# Side-chain swaps in an antibody Fv against PuuR

The site addressed here on PuuR, an HTH-type transcriptional regulator from Streptococcus, mixes charged, aromatic and aliphatic side chains across its helices and an adjoining loop. A binder has to cover the nonpolar patches while compensating nearby polar groups for the water they lose.

The target sequence is: MEANQLQKYIAERIRECRKEQNLSQEQLSNQAGLGVKAIQNIENMKYDFKIHTLERVLTALGMTVEDFFNFPLSNNSVPITTLIDNISDLSHTKKLKIISLFNEIVKNID

The starting Fv is: VH: QITLKESGPTLVKPTQTLTLTCTVSGFSVDYFGVHWIRQPPGKALEWLGVIFFFDIKLYNAAFMSRLTITKDNSKNQVVLTMNNMDPVDTATYYCARQGLTGKAFAYWGQGTLVTVSS VL: DIQMTQSPSSLSASVGDRVTITCKASQDISTYLAWYQQKPGKAPKLLIYDASKLQTGVPDRFSGSGYGTDFTFTISSLQPEDIATYFCQQSRDYPWTFGQGTKLEIK

A model of the two together, with the target as the first chain:
Amino acid sequence: MEANQLQKYIAERIRECRKEQNLSQEQLSNQAGLGVKAIQNIENMKYDFKIHTLERVLTALGMTVEDFFNFPLSNNSVPITTLIDNISDLSHTKKLKIISLFNEIVKNID
Amino acid sequence: QITLKESGPTLVKPTQTLTLTCTVSGFSVDYFGVHWIRQPPGKALEWLGVIFFFDIKLYNAAFMSRLTITKDNSKNQVVLTMNNMDPVDTATYYCARQGLTGKAFAYWGQGTLVTVSS
Amino acid sequence: DIQMTQSPSSLSASVGDRVTITCKASQDISTYLAWYQQKPGKAPKLLIYDASKLQTGVPDRFSGSGYGTDFTFTISSLQPEDIATYFCQQSRDYPWTFGQGTKLEIK
Repeated sequence: MEANQLQKYIAERIRECRKEQNLSQEQLSNQAGLGVKAIQNIENMKYDFKIHTLERVLTALGMTVEDFFNFPLSNNSVPITTLIDNISDLSHTKKLKIISLFNEIVKNID
Repeated sequence: QITLKESGPTLVKPTQTLTLTCTVSGFSVDYFGVHWIRQPPGKALEWLGVIFFFDIKLYNAAFMSRLTITKDNSKNQVVLTMNNMDPVDTATYYCARQGLTGKAFAYWGQGTLVTVSS
Repeated sequence: DIQMTQSPSSLSASVGDRVTITCKASQDISTYLAWYQQKPGKAPKLLIYDASKLQTGVPDRFSGSGYGTDFTFTISSLQPEDIATYFCQQSRDYPWTFGQGTKLEIK
């Protein structure tokens, strides 16, 4: 159940979204207003990065938090009972991953 | 290059179970949701459901009692199972993925026509 | 479920004409609306997302506008290759729903 699992998910999503837009790591760093190796370090999980840094990267990718996490965040879009049912069917390890990810998503909505 | 391709039987008898497989390339089902959508001949598209990361699923309530969506991350495949098929379920079945923004389907498979008849 | 109603159901126009199709949602969907083109035997093709944003690679003769419940799709100058059926789709609430389509023919 660790922040490392969320950090790994974020790093891999950045990589996949960047590649789909045909951007190099350096190009995305530039567009995000970060140091030239910033995206390389984020994707390789060299150190913890601040949530503000993630916001810059998402802005450079042209993505909202909802777009990036690819998860139904809106109360109008997904009944909470459906989400609870899906979580209840998961293994203990998967439940911990989802709970951790959900908590980080809630922190990033504002 | 992002691609999706549906495969499975094209003819199913009433009451049988339909199983369709969506094979994707150019992205991982670990990090992107895959939707199933169908189109009866000459009619509007109908959204069936979606599977996201961590096997989080949403189904259209109209199909929920007989619909299951699963995935095999090792094969980069998503599987649709629909029980108790009926002639009204005759349609072209698509798998699709959202674009990076806008909650719209930027990537579609070619579709597979499934005919339900005796 | 949010119902999407398109108008007209079919239309016929000449090359070079301005074509307008409307889509109405049964409740407020803000800008969560997309437009698709579908040719016979083919999968739909995304043209417009977020009501007014042009998908990459789509010619700029295609445009969209609207907010809330009333949306408009426009082809500024109809081309022969634009023969297709056009659909709107809302993504405000699940289940995501589609309009019944507008069949466009060229005279």

Residues are numbered sequentially along each chain, not by an antibody convention. All structures and outcomes are computed rather than measured, each effect coming from a comparison of how a model rates the predicted interfaces.

At the start, the heavy chain supplies most of the interface. CDR-H1 lies along target Y9, E12, R13 and E16, CDR-H2 covers target N70 to P72 and reaches I98, and CDR-H3 meets target E20, M63 and E66.

## Heavy-chain G33→S and L58→F

With heavy-chain G33→S and L58→F, the mutant is about as likely to bind as the starting design, by the model. Serine donates or accepts a hydrogen bond with target N70, which glycine only grazes. Phenylalanine keeps the leucine's contacts with target P72 and V78 and adds T82 and L83. The extra contacts bring no evident benefit, and neither swap is kept.

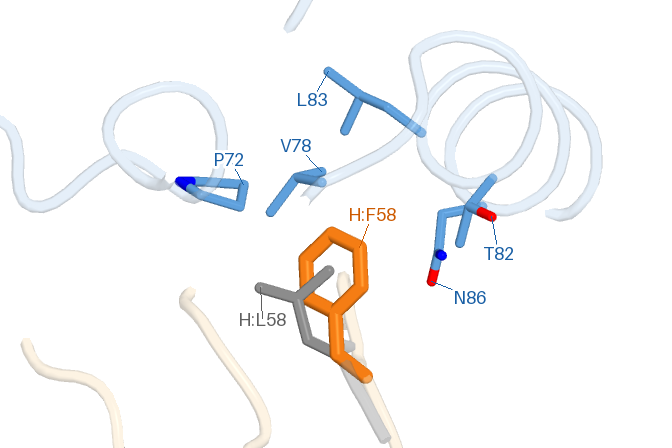
Heavy-chain L58→F near target P72, V78, T82 and L83, with the old side chain gray, the new one orange and target residues blue. Only one of the repeated predictions is pictured each time, with dashes for its possible hydrogen bonds; only those that persist from model to model count as bonds in the text.

## Heavy-chain F52→I and light-chain R92→Y

Pairing heavy-chain F52→I with light-chain R92→Y leaves the modelled chance of binding essentially unchanged. Isoleucine holds target P72 but gives up N70. Tyrosine settles against target N75 and N76, with a backbone hydrogen bond to N75, where arginine only skims the loop. Loss and gain may cancel, and the starting design stays.

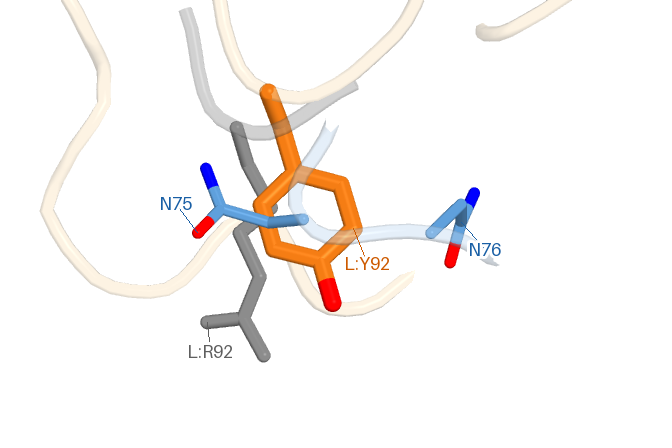
Light-chain R92→Y beside target N75 and N76.

## Heavy-chain K57→L

The single swap heavy-chain K57→L makes no appreciable difference to predicted binding and is not kept. The lysine's backbone hydrogen bond to target N86 disappears, and leucine finds no lasting partner, which suggests that this bond contributes little.

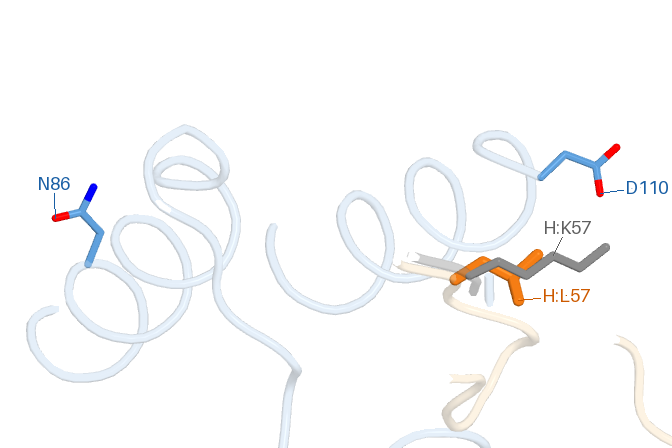
Heavy-chain K57→L with target N86 and D110.

## Heavy-chain R97→H and light-chain Y94→W

Heavy-chain R97→H with light-chain Y94→W gives a mutant far less likely to bind, by the model. Beforehand, the arginine forms a salt bridge with target E20 and the tyrosine rests on target V78. The mutant cannot be placed reliably, so its contacts are unknown. A shorter, mostly neutral histidine probably cannot keep the bridge, although the bulky tryptophan may also interfere.

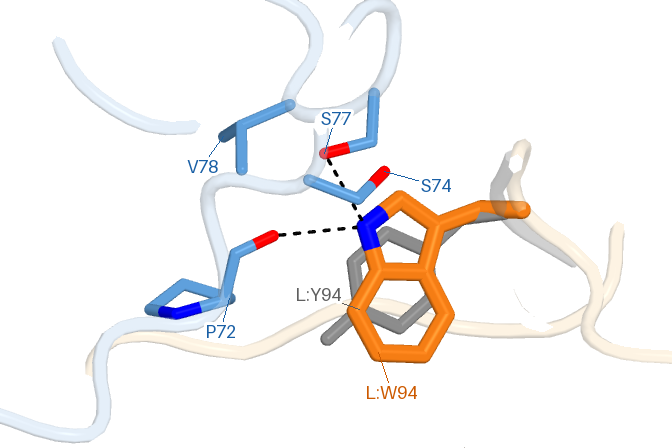
Light-chain Y94→W with target P72, S74, S77 and V78.

## Heavy-chain D55→I and G102→Y

The model rates heavy-chain D55→I plus G102→Y as less likely to bind than the starting design. Isoleucine forfeits the aspartate's salt bridge to target K94, and tyrosine finds no stable contact where glycine brushes target D67. Packing also lapses between heavy-chain Y31, I56 and T101 and target R13, I98 and D67, respectively. Either the missing charge or a less flexible CDR-H3 could be responsible.

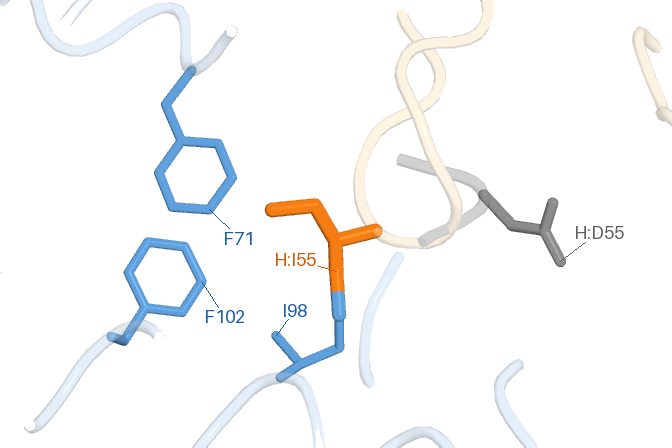
Heavy-chain D55→I with target F71, I98 and F102, the old binder superimposed on the new pose.

## Heavy-chain F27→N and K103→Y

After heavy-chain F27→N and K103→Y, binding is predicted to be less likely. The original phenylalanine hardly reaches target E16, whereas the lysine lies against target E66 and pairs with its charge. No dependable arrangement emerges for the mutant. Losing that salt bridge is a plausible cause, as is losing a ring that may support CDR-H1.

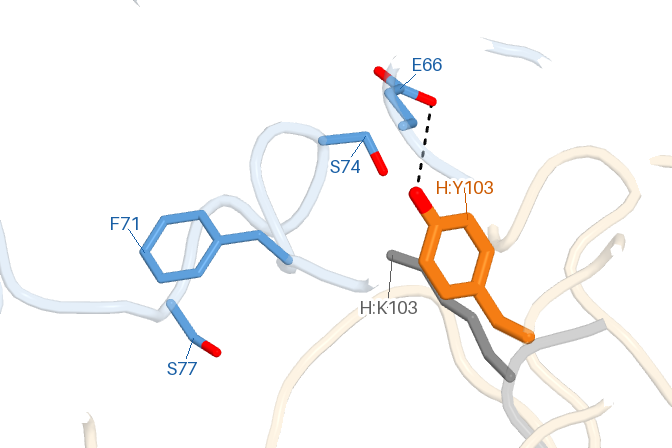
Heavy-chain K103→Y with target E66, F71, S74 and S77.

## Heavy-chain F27→R and Y31→E

Heavy-chain F27→R and Y31→E together make binding much less likely in the model, which cannot settle on a complex. The tyrosine covers target Y9, E12 and R13, with a backbone hydrogen bond to R13. Glutamate would remove that aromatic surface and bring negative charge near target E12, though the arginine's effect cannot be separated out.

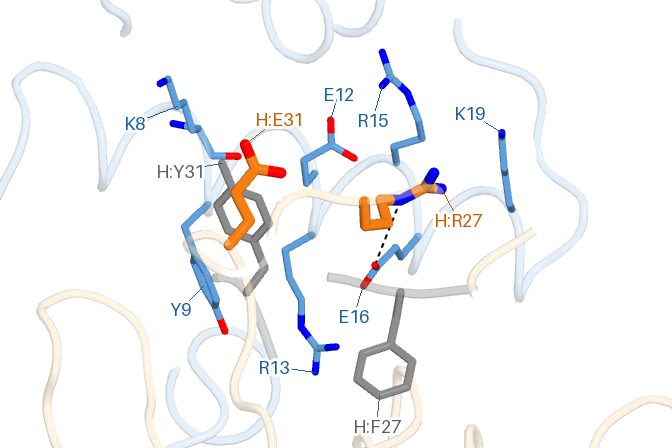
Heavy-chain Y31→E and F27→R with target Y9, E12, R13 and E16.

## Heavy-chain Y31→E and G33→L

Combining heavy-chain Y31→E with G33→L also yields a mutant far less likely to bind, by the model, and its position is uncertain. Leucine may crowd the space where glycine approaches target N70. The swap shared with the previous mutant points to heavy-chain Y31 as important, although it is never changed alone.

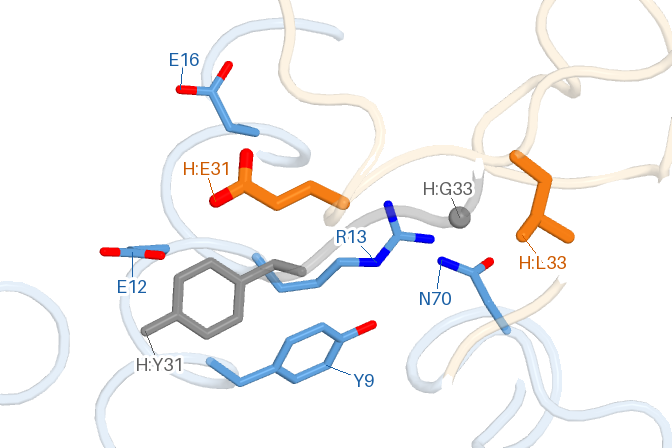
Heavy-chain Y31→E and G33→L with target Y9, E12, R13 and N70.

## Heavy-chain D30→E and F52→Y

For heavy-chain D30→E with F52→Y, the predicted likelihood of binding stays level. Position 30 is marginal to the interface with either acid. Tyrosine adds target F71 to the contacts with N70 and P72, and the heavy-chain G33 backbone bonds to N70. However, CDR-H2 releases target K94, K97 and I98, perhaps offsetting those gains. Neither swap is retained.

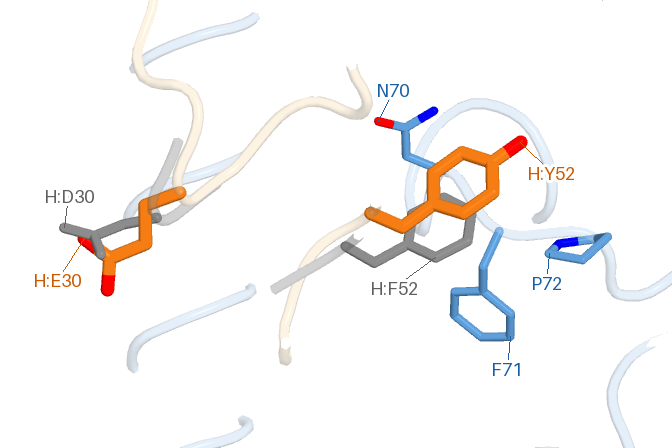
Heavy-chain F52→Y and D30→E with target N70, F71 and P72.

## Heavy-chain F53→Y and light-chain Y94→S

A mutant carrying heavy-chain F53→Y and light-chain Y94→S is about equally likely to bind, by the model. The new tyrosine stays on target Y9 but trades packing against F71 and L101 for a hydrogen bond to the F69 backbone. Serine loses the contact with target V78. The starting Fv remains the best design so far.

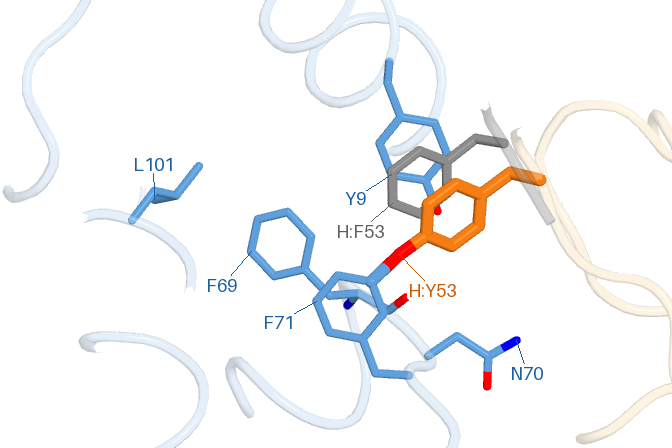
Heavy-chain F53→Y among target Y9, F69, F71 and L101.

## Heavy-chain R97→D and T101→V

With heavy-chain R97→D and T101→V, the modelled chance of binding falls steeply, and no trustworthy complex results. Aspartate would face target E20 with a like charge in place of a salt bridge. Valine removes the hydroxyl from a threonine lying against target M63 and D67. The charge reversal seems the likelier cause.

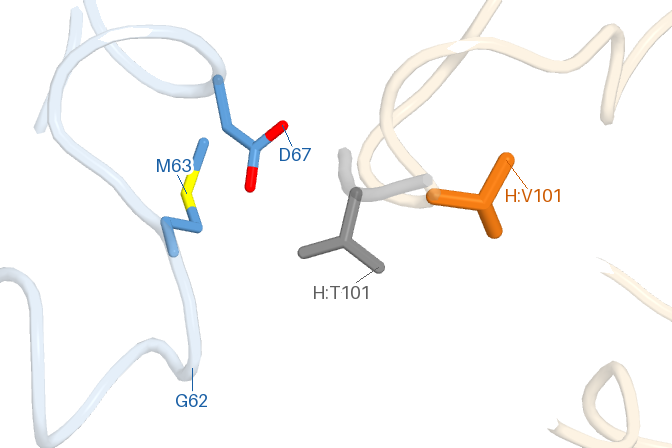
Heavy-chain T101→V with target G62, M63 and D67, the mutant superimposed on the earlier design's pose.

## Heavy-chain F32→W and F54→P

Heavy-chain F32→W and F54→P make the Fv more likely to bind, by the model. Phenylalanine 32 lies against target R13 and E16; tryptophan keeps R13, reaches C17 and hydrogen-bonds to E16, as its indole NH allows. Proline keeps target I98 but loses K97 and L101. Nearby, heavy-chain G33 gains a backbone bond to target N70, while heavy-chain Y31 stops packing against target R13.

The indole is an attractive explanation, but proline may also help by shaping CDR-H2. Both swaps pass into the best design so far.

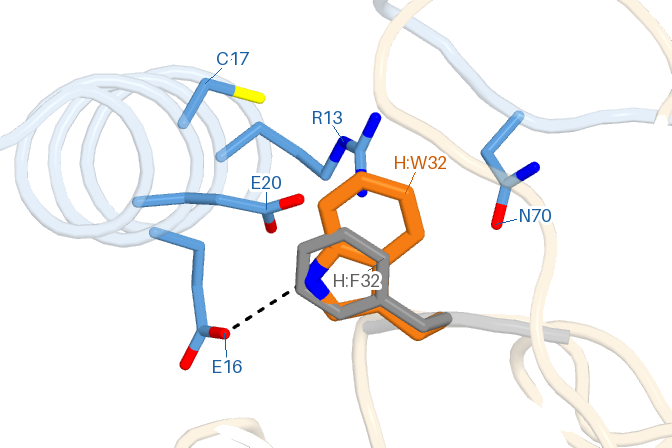
Heavy-chain F32→W among target R13, E16, C17 and N70.

## Heavy-chain F53→Y and light-chain Y94→L

Adding heavy-chain F53→Y and light-chain Y94→L makes predicted binding far more likely. Position 53 again keeps target Y9 and leaves F71 and L101. Light-chain position 94 moves from target P72 and V78 to L73. Heavy-chain L58 also shifts from target P72 to L73, and heavy-chain V50 takes up P72.

Leucines gathering around target L73 may form a better hydrophobic cluster. The earlier F53→Y mutant differs in both partner swap and background, however, so leucine cannot take sole credit. This mutant becomes the best design so far.

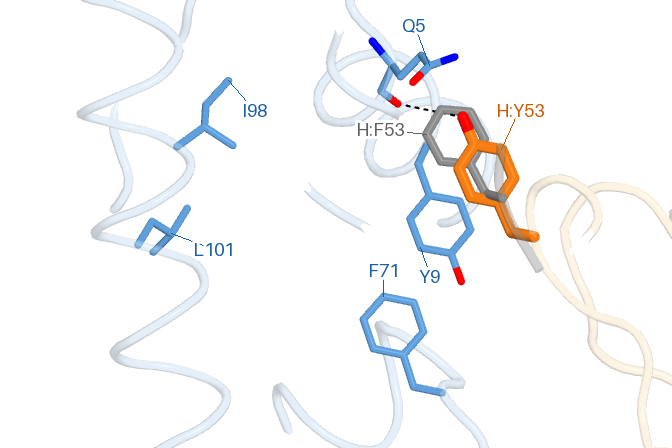
Heavy-chain F53→Y with target Q5, Y9, F71 and L101.

## Heavy-chain I56→R and R97→K

Heavy-chain I56→R with R97→K is far less likely to bind than the best design so far, by the model. The isoleucine only grazes target N86, while R97 bridges to target E20; the mutant's contacts cannot be assigned with confidence. Lysine preserves the charge, so arginine's reach and geometry may matter, unless the new arginine at 56 is itself disruptive.

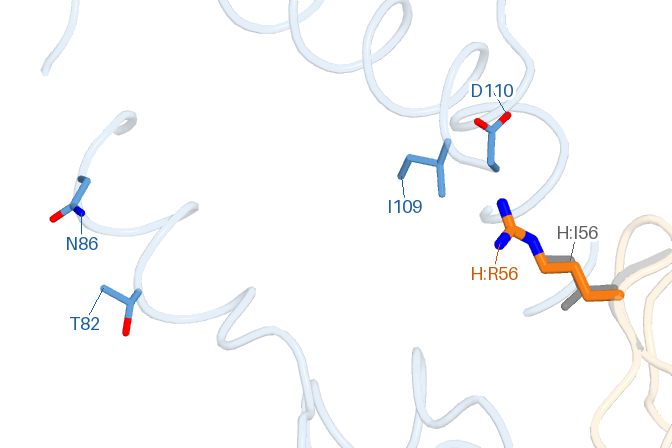
Heavy-chain I56→R with target T82, N86, I109 and D110.

## Heavy-chain T101→R

On its own, heavy-chain T101→R raises the modelled likelihood of binding. Threonine rests against target D67, whereas arginine lies over target G62 and hydrogen-bonds to the backbone of L61 and G62. Carbonyls exposed at a helix end suit a long, positive donor, which may explain the gain. Light-chain R92 also meets target N76, while light-chain D50 comes close to the like charge of target D67. The swap is carried forward.

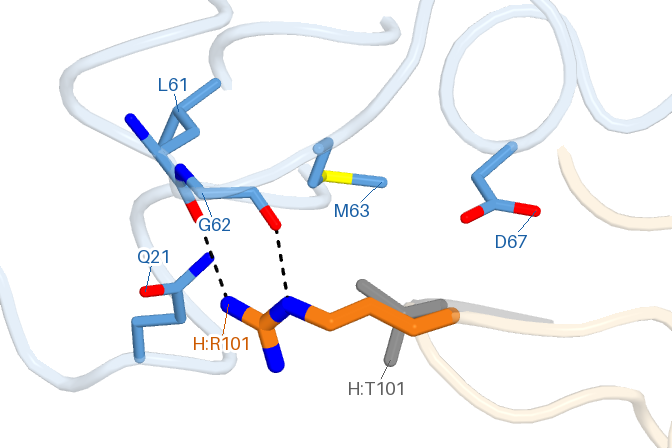
Heavy-chain T101→R with target L61, G62 and D67, the old binder superimposed on the new pose.

## Heavy-chain I56→V and light-chain R92→L

Heavy-chain I56→V and light-chain R92→L leave the Fv about as likely to bind, by the model. Valine loses touch with target I87. Leucine keeps the backbone bond to target S74 but drops the arginine's side-chain contacts with S74 and N76. The lost contacts appear dispensable, and the best design so far is unchanged.

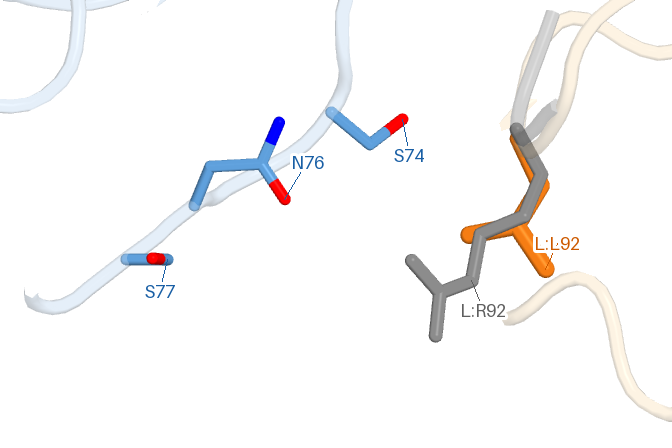
Light-chain R92→L beside target S74, N76 and S77.

## Heavy-chain W32→L and L100→W

The model finds heavy-chain W32→L with L100→W much less likely to bind. Leucine 32 loses the indole's packing against target R13, E16, C17 and N70 and its hydrogen bond to E16. Tryptophan 100 still covers target C17, E20, Q21 and M63 and extends to R13 and E16. The Fv shifts, however, and heavy-chain S28 and Y31 lose their backbone bonds to the target. Added bulk in CDR-H3 apparently cannot replace the CDR-H1 indole and may itself displace the binder. Neither swap is kept.

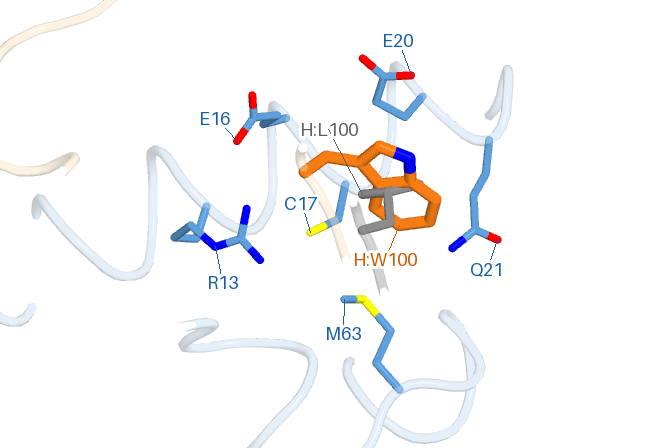
Heavy-chain L100→W with target R13, E16, C17, E20, Q21 and M63.

## What PuuR asks of a binder

The best design overall carries heavy-chain F32→W, F53→Y, F54→P and T101→R with light-chain Y94→L. By the model, it is far more likely to bind than the starting Fv, and its interface is predicted with confidence.

Its sequence is: VH: QITLKESGPTLVKPTQTLTLTCTVSGFSVDYWGVHWIRQPPGKALEWLGVIFYPDIKLYNAAFMSRLTITKDNSKNQVVLTMNNMDPVDTATYYCARQGLRGKAFAYWGQGTLVTVSS VL: DIQMTQSPSSLSASVGDRVTITCKASQDISTYLAWYQQKPGKAPKLLIYDASKLQTGVPDRFSGSGYGTDFTFTISSLQPEDIATYFCQQSRDLPWTFGQGTKLEIK

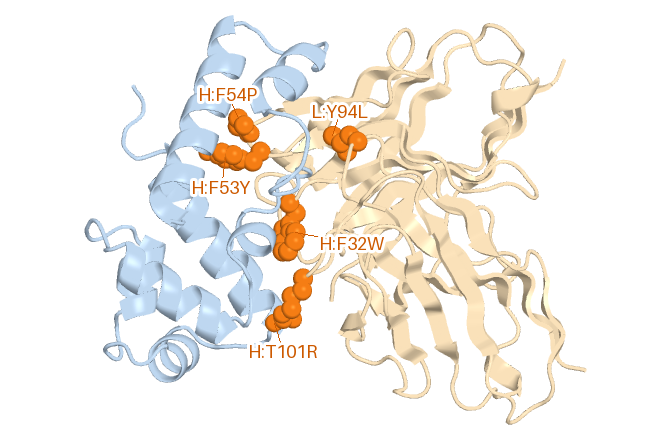
The final complex, with the target pale blue, the binder pale orange and side chains that differ from the start as orange spheres.

Along the helix from target Y9 to Q21, the predictions favor aromatic residues that can also form hydrogen bonds: heavy-chain Y31, W32 and Y53, the last reaching target Q5 in the final complex. They favor arginine at heavy-chain 97, opposite target E20, and at heavy-chain 101, beside the backbone of target L61 and G62. Heavy-chain L100 supplies aliphatic packing against target C17 and M63, and heavy-chain K103 lies along target E66.

Around target P72 and L73, the predictions favor nonpolar surface, provided by heavy-chain V50 and F52 and light-chain W96. Heavy-chain P54 and light-chain L94 belong to favorable pairs but show no steady contact in the final complex, so their roles may be indirect. Swaps at heavy-chain 57 and 58 and light-chain 92 come with little predicted change.

The predictions disfavor acidic residues facing target E12 or E20, the tested replacements of heavy-chain R97, and shrinking heavy-chain W32 while enlarging L100. Each of these warnings rests on paired swaps, and heavy-chain T101→R is the only gain traced to a single residue.